User: The target is a PRC-barrel domain-containing protein from Cuniculiplasma, possibly just one domain of it: MNYIAMTLKRLKKVSGKSIATSDGRIVGRIVDFITDEGTGSIMEILAVPAPGKIENLKKDMDGRYIIPYSIVRPGQDFLVVDAEKLRRLK

The starting nanobody is: QVQLQESGGGLVQAGGSLRLSCVASGRTISEDPMVWFRQAPGKERKFVAAIFLDIERYAESVKGRFTISRDNAKNTVHLQMNSLKPEDTAVYYCHSQELGGEASYWGKGTQVTVSS

Modelled complex:
Amino acid sequence: MNYIAMTLKRLKKVSGKSIATSDGRIVGRIVDFITDEGTGSIMEILAVPAPGKIENLKKDMDGRYIIPYSIVRPGQDFLVVDAEKLRRLK
Amino acid sequence: QVQLQESGGGLVQAGGSLRLSCVASGRTISEDPMVWFRQAPGKERKFVAAIFLDIERYAESVKGRFTISRDNAKNTVHLQMNSLKPEDTAVYYCHSQELGGEASYWGKGTQVTVSS
């Protein structure tokens, strides 16, 4: 019982922070990020998609959204994708 | 004025451990990506470990030996270094990458020397 409770606690703690657009659409939950190995700079954020479709975001082979770090801002309970910058992605 | 100050470096024998700390002032770093780099004499700075929203990333050369962590109450990031090797000898730098901005900040570094 104790090891099961500890396992559930760890799973709860690794649940990613939510990410949404500045115009109120839910994007998903953050699960990873990609760095430039040379500079160590964070380049992209990886998020498991919420239901619905978010335009102009590419997905990786596992179906996670690839979100450029440069279009993301802090928020109260979640990270925020700048909706204007999102529309300008190719 | 944001400042990062590293501490905890020193001389240690191979196989030993050190715990580095990076204390930030002038800005709350709880939501910033925080990165440790190291620079050996005559070499370029190299990525060691990063923490962002409790997601941890490590250079392959330190996986399983180093652990990055964050203490938001003390505005501090730590690097626990175990099973140290002579090749870990370097100046270790803390780096803050501001979320939502273009600013980044470097500490002055702390020397880690691992003797064989």

What does the site look like?

Reply: It includes a target strand running from Ile30 to Phe33, nearby Lys17, Ile42 and Tyr69, and loop residues Val72 to Leu79. The binder's CDR2 covers the strand, while CDR1 and CDR3 meet around target Tyr69. Numbering is sequential along each chain. All structures and outcomes here are computed predictions, untested by experiment.

User: Each trial mutates the binder and is compared with the baseline, the best design so far. How does R57N+L99Y do?

Reply: It comes out behind in the prediction, with no reliable pose. In the baseline, CDR2's Arg57 forms a salt bridge with target Asp32 and rests on Phe33, while CDR3's Leu99 touches target Tyr69, Arg73 and Pro74. Either mutation could be responsible.

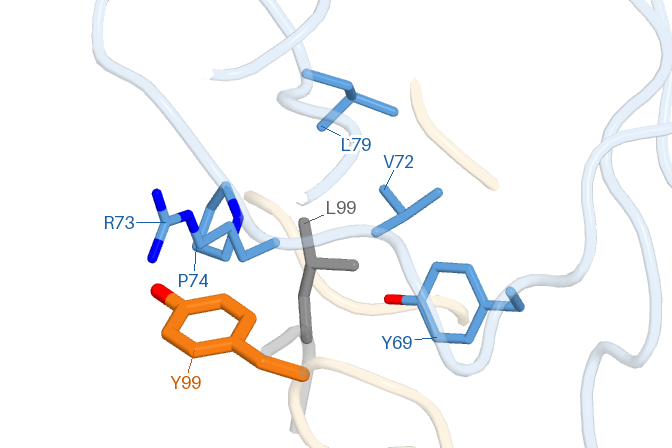
L99Y near target Tyr69, Arg73 and Pro74, with the old side chain gray, the new one orange and target residues blue. Here and below, any dashes link polar atoms that lie close in one sampled model; the discussion ignores those that don't recur across predictions.

User: What about E31Q+L99P?

Reply: This pair comes out ahead and becomes the baseline. In CDR1, Gln31 trades glutamate's salt bridge to target Lys17 for a hydrogen bond to the Gly75 backbone and contact with Leu79. Pro99 leaves target Tyr69, keeps Arg73 and Pro74, and adds Leu79. Binder Gly100 gains a backbone hydrogen bond with target Val72. A closer fit to this loop may explain the gain.

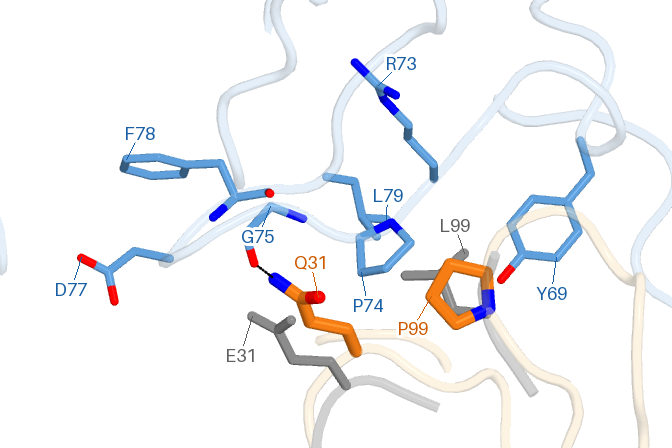
E31Q+L99P beside target Arg73, Pro74, Gly75 and Leu79.

User: And R57G?

Reply: It falls far behind, and the model cannot place the binder confidently. Glycine has no side chain to pair with target Asp32 or cover Phe33, which suggests that arginine anchors the complex.

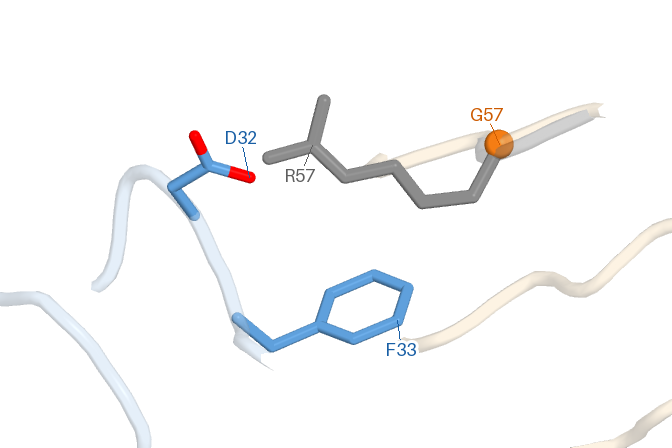
R57G laid onto the earlier design's pose, with target Asp32 and Phe33.

User: What does Q97I do?

Reply: The prediction is about level, so the baseline stays. CDR3's Gln97 touches target Ser41 and Tyr69 and hydrogen-bonds to the Ile42 backbone. Isoleucine simply packs against Ile42, so that bond appears dispensable.

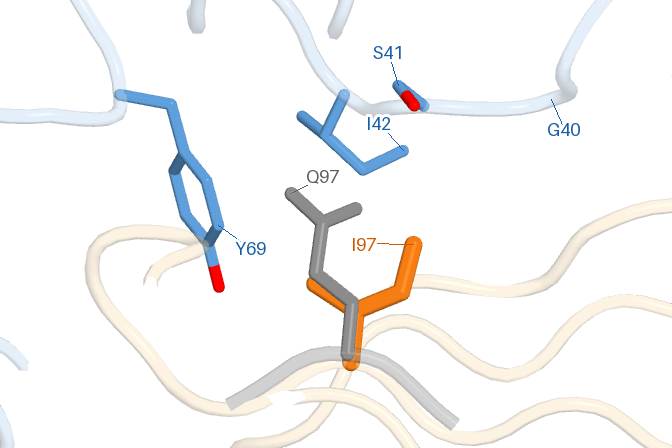
Q97I with target Ser41, Ile42 and Tyr69.

User: How about R57T?

Reply: Threonine comes out far behind, without a dependable pose. Short and uncharged, it cannot reproduce arginine's salt bridge to target Asp32, so polarity alone seems insufficient.

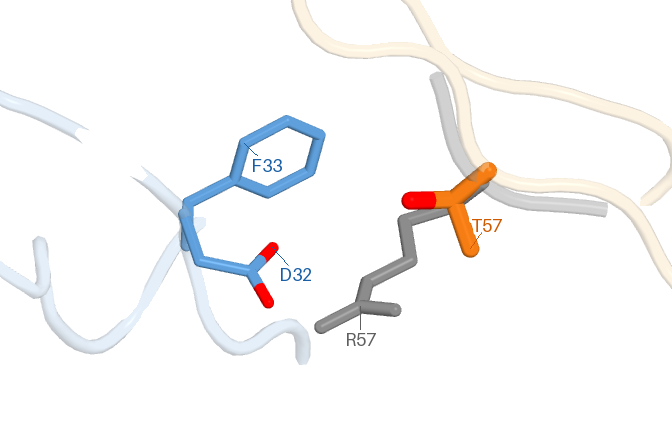
R57T next to target Asp32 and Phe33.

User: What happens with A50V+G101L?

Reply: The prediction puts it behind. In CDR2, Val50 touches target Phe33 as alanine does. In CDR3, Gly101 grazes target Tyr69, while leucine finds no stable partner. Binder Glu98 loses a backbone hydrogen bond to target Tyr69, and Pro99 slips off Leu79, hinting at a disturbed CDR3.

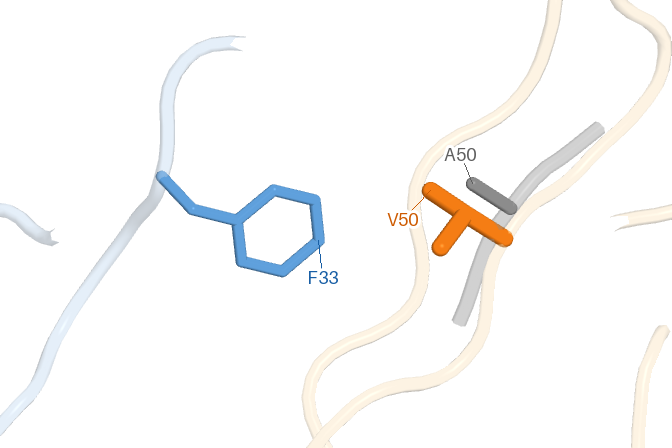
A50V beside target Phe33.

User: And P33G+G100L?

Reply: It comes out behind. Binder Gly33 replaces proline's packing against target Ile42 and Tyr69 with a backbone hydrogen bond to Tyr69. Leu100 keeps the bond to target Val72, adds one to Tyr69 and packs along Ile71 to Arg73. However, binder Glu98 and Pro99 lose their respective holds on target Tyr69 and Leu79, which may outweigh the additions.

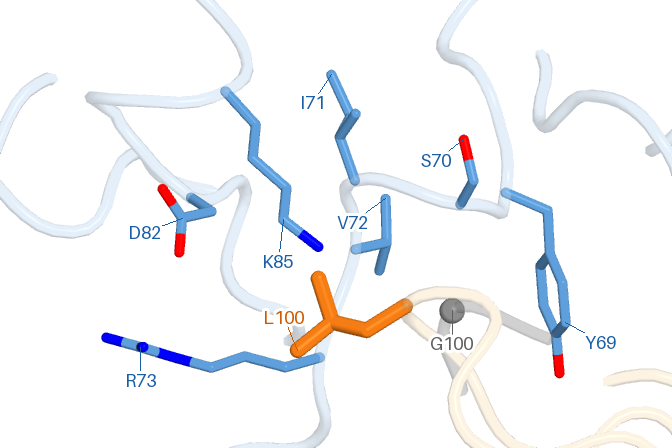
G100L alongside target Tyr69, Ile71, Val72 and Arg73.

User: How does F52W+I55V fare?

Reply: It lands far behind, with no trustworthy pose. In the baseline's CDR2, Phe52 sits among target Phe33, Ile42, Ile45 and Leu79, and Ile55 lies along Ile30 to Phe33. Tryptophan may crowd that hydrophobic patch, or valine may cover too little of the strand.

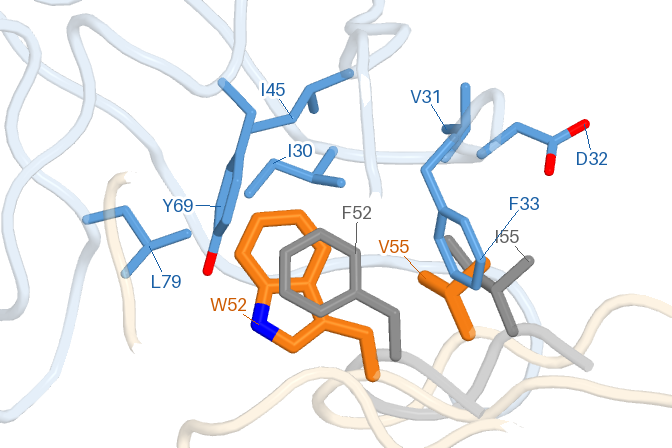
F52W+I55V with target Ile30 to Phe33, Ile45 and Leu79.

User: What about E98D?

Reply: Aspartate comes out behind. Glu98's backbone hydrogen bond to target Tyr69 fades to a glancing contact, and binder Pro99 leaves target Leu79. The charge is unchanged, so the shorter side chain may be altering CDR3's shape.

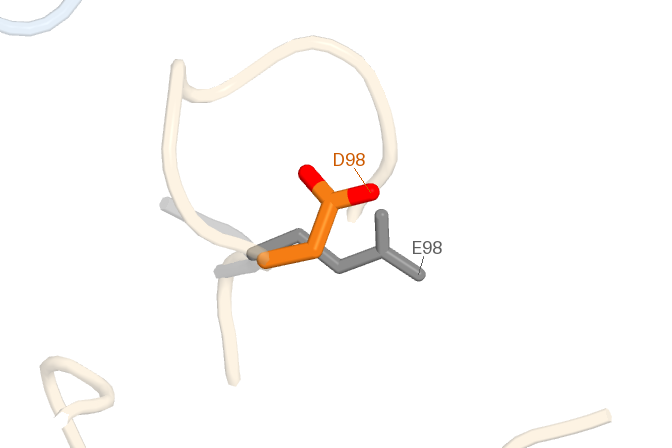
E98D, with no target residue close enough to be drawn.

User: And F52L+Q97I?

Reply: Together they come out ahead and form the new baseline. Leu52 keeps only target Phe33 from phenylalanine's patch. Ile97 gives up glutamine's hydrogen bond and just brushes target Gly40, Ile42 and Tyr69, while binder Gln31 gains target Pro74. Since Q97I alone is about level, F52L probably drives the gain, though its reduced contacts don't explain why.

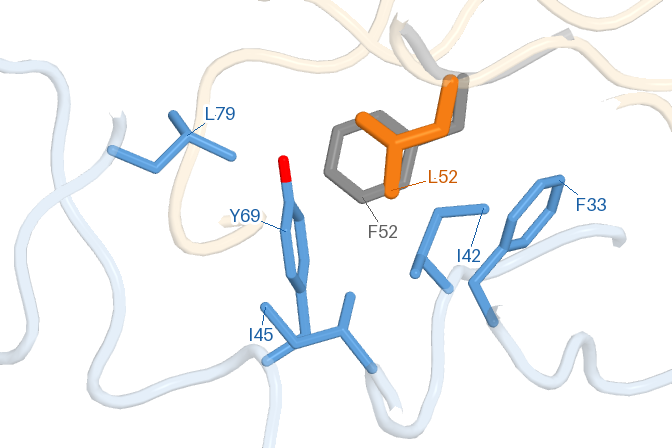
F52L near target Phe33, Ile42, Ile45 and Leu79.

User: What does P99R+G101A do?

Reply: It drops far behind. Arg99 retains target Pro74 but loses Arg73 and Leu79, and Ala101 loses glycine's faint touch on Tyr69. Binder Gly100's bond to target Val72 also breaks. A flexible, positive side chain near target Arg73 may fit poorly, though alanine could contribute.

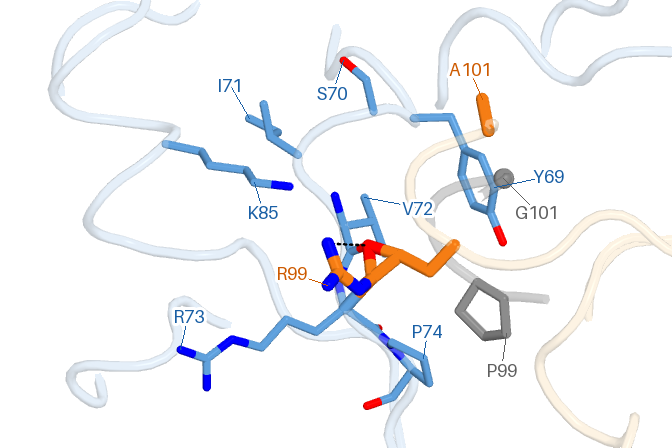
P99R+G101A with target Tyr69, Val72, Arg73 and Pro74.

User: How about Q31E+P99L?

Reply: Restoring these starting residues puts the design far behind. Glu31 abandons target Pro74, Gly75 and Leu79 for Lys17, and binder Asp54 loses its own salt bridge to that lysine. Leu99 keeps proline's partners and adds target Tyr69. The two acids may compete for Lys17, or CDR3 may miss proline's rigidity.

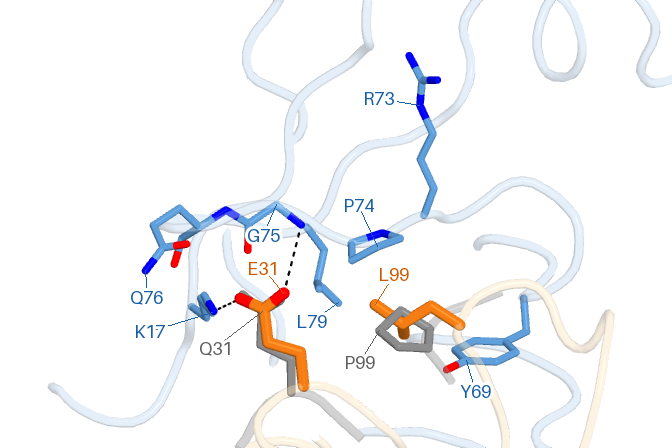
Q31E+P99L with target Lys17, Tyr69, Pro74, Gly75 and Leu79.

User: And R57K?

Reply: Lysine comes out ahead and joins the baseline. It preserves the salt bridge to target Asp32 and the packing on Phe33, and adds a hydrogen bond to the Phe33 backbone. Together with the asparagine, glycine and threonine trials, this points to a need for a long, positive side chain.

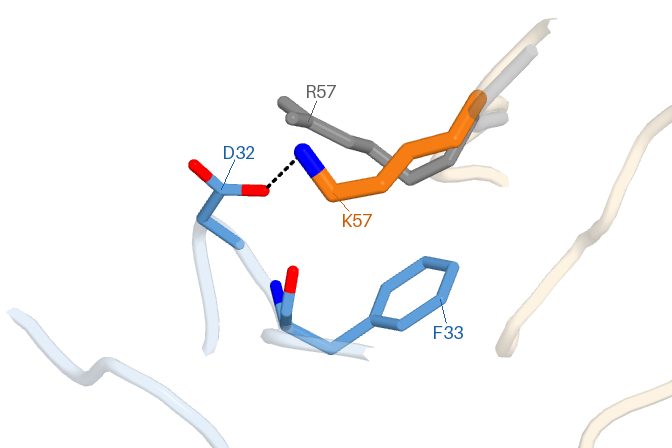
R57K beside target Asp32 and Phe33.

User: What happens with P33A+S104H?

Reply: The prediction puts it ahead, and both mutations are kept. Binder Ala33 stays against target Ile42 but releases Tyr69. In CDR3, His104 grazes target Ser41, where serine has no stable contact, and Ile97 leaves Ile42. These small shifts don't explain the gain or show which mutation supplies it.

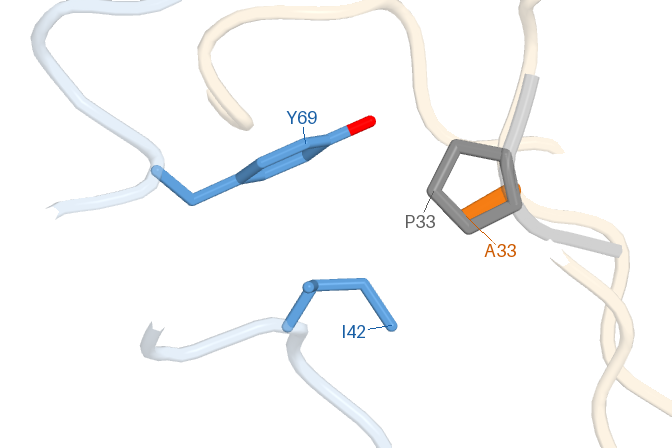
P33A near target Ile42 and Tyr69.

User: How does L52P+I55V do?

Reply: It comes out behind. Pro52 keeps target Phe33 and adds Ile42, but Val55 loses Ile30 and Val31. Binder Leu53 shifts from target Ile30 toward Phe33 and Leu79, and Ala50 leaves Phe33. Poorer coverage of the strand is a plausible cause, and either mutation could contribute.

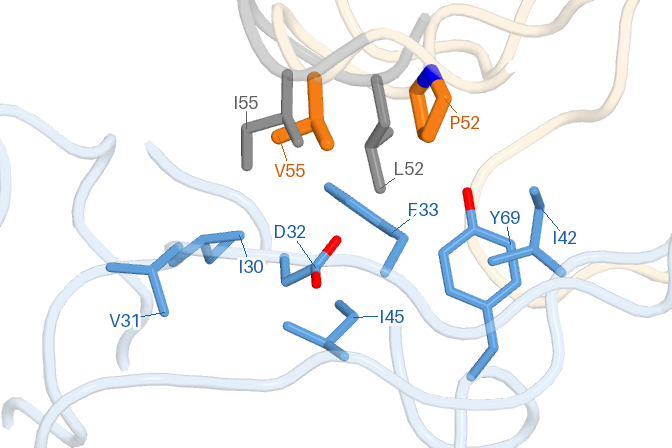
L52P+I55V with target Ile30 to Phe33 and Ile42.

User: What about A50F+I55R?

Reply: This one ends up far behind. Phe50 reaches beyond target Phe33 to Thr35, Gly40 and Ile42. Arg55 forms a salt bridge with target Asp32 but loses Ile30 and Val31. Binder Lys57 already pairs with that aspartate, so extra charge may be a poor trade for hydrophobic contact. The bulky ring may also crowd the interface.

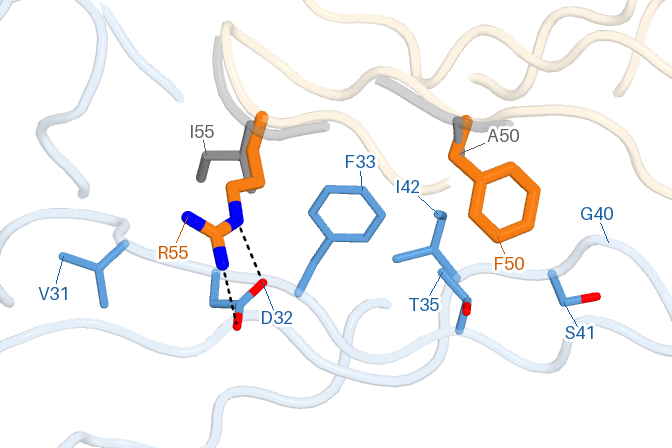
A50F+I55R with target Asp32, Phe33, Thr35, Gly40 and Ile42.

User: And P99D+G100P?

Reply: It comes out far behind. Asp99 loses proline's entire hold on target Val72, Arg73, Pro74 and Leu79. Pro100 touches target Tyr69 and Ser70 instead of hydrogen-bonding to Val72, plausibly because proline has no backbone NH. Binder Gln31 also lets go of target Gly75 and Leu79.

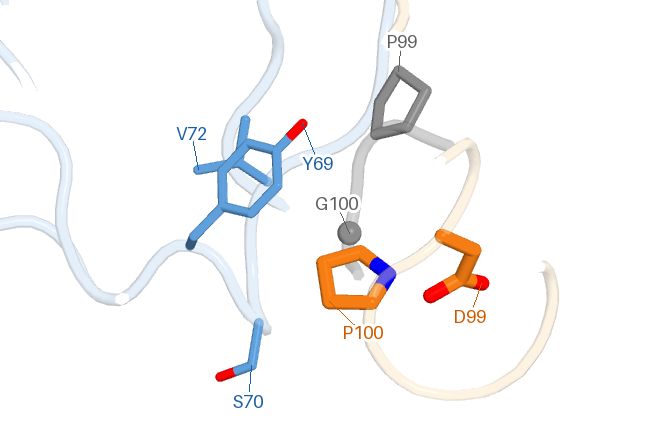
P99D+G100P near target Tyr69, Ser70 and Val72, with the old binder laid onto the new pose.

User: What does L52Q do?

Reply: Glutamine falls far behind in the prediction. It still touches target Phe33 and gains a hydrogen bond to Tyr69, but binder Asp54 loses its salt bridge to target Lys17. Burying a polar amide in this hydrophobic patch probably costs more than the new bond repays.

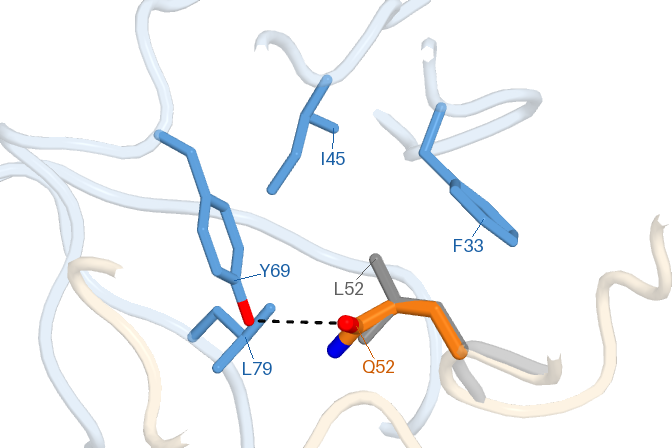
L52Q among target Phe33, Ile45, Tyr69 and Leu79.

User: How about A50V+L52I?

Reply: It comes out roughly even, and the baseline stands. Both positions keep target Phe33, and Ile52 adds Ile42. Modest aliphatic swaps seem tolerated here, which suggests that G101L is the costly half of A50V+G101L.

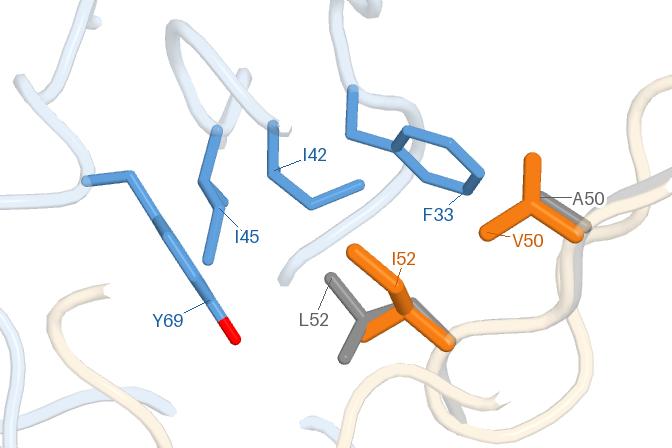
A50V+L52I with target Phe33 and Ile42.

User: Which design is best overall?

Reply: The one carrying E31Q+P33A+F52L+R57K+Q97I+L99P+S104H comes out far ahead of the start, with a confidently predicted interface. Its sequence is: QVQLQESGGGLVQAGGSLRLSCVASGRTISQDAMVWFRQAPGKERKFVAAILLDIEKYAESVKGRFTISRDNAKNTVHLQMNSLKPEDTAVYYCHSIEPGGEAHYWGKGTQVTVSS

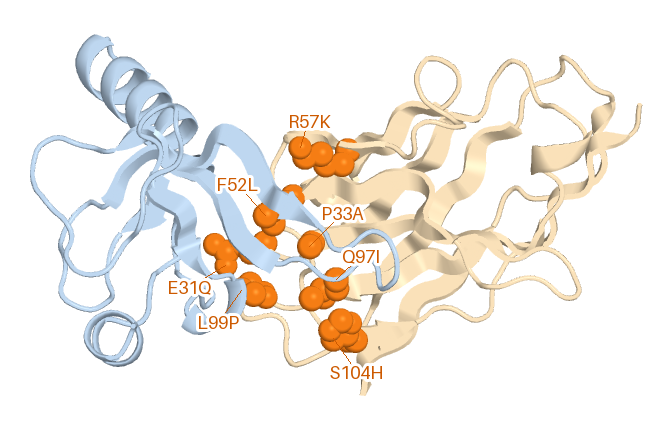
The whole final complex, with the target pale blue, the binder pale orange and side chains that differ from the start as orange spheres.

User: So what does this target want from a binder?

Reply: Along the target's strand, the predictions favor a long, positive side chain at binder position 57, preferably lysine, to pair with Asp32 and lie against Phe33. They also favor hydrophobic cover from CDR2: a small residue at 50, leucine or isoleucine at 52, and isoleucine at 55. Binder Leu53 touches target Ile30 and Asp54 pairs with Lys17, while Ala33 meets target Ile42 and framework Phe37 rests on Thr39 and Gly40. Of these four binder positions, only 33 is varied.

At the target's Val72 to Leu79 loop, the predictions favor binder Gln31 together with Pro99, plus a backbone at 100 free to hydrogen-bond with Val72.

They argue against short, uncharged residues at 57, glutamine at 52 and aspartate at 98. On the weaker evidence of paired mutations, they also disfavor large aromatics at 50 or 52, valine or arginine at 55, charge at 99, and replacing the glycines at 100 and 101. Extra contacts alone do not reliably put a design ahead.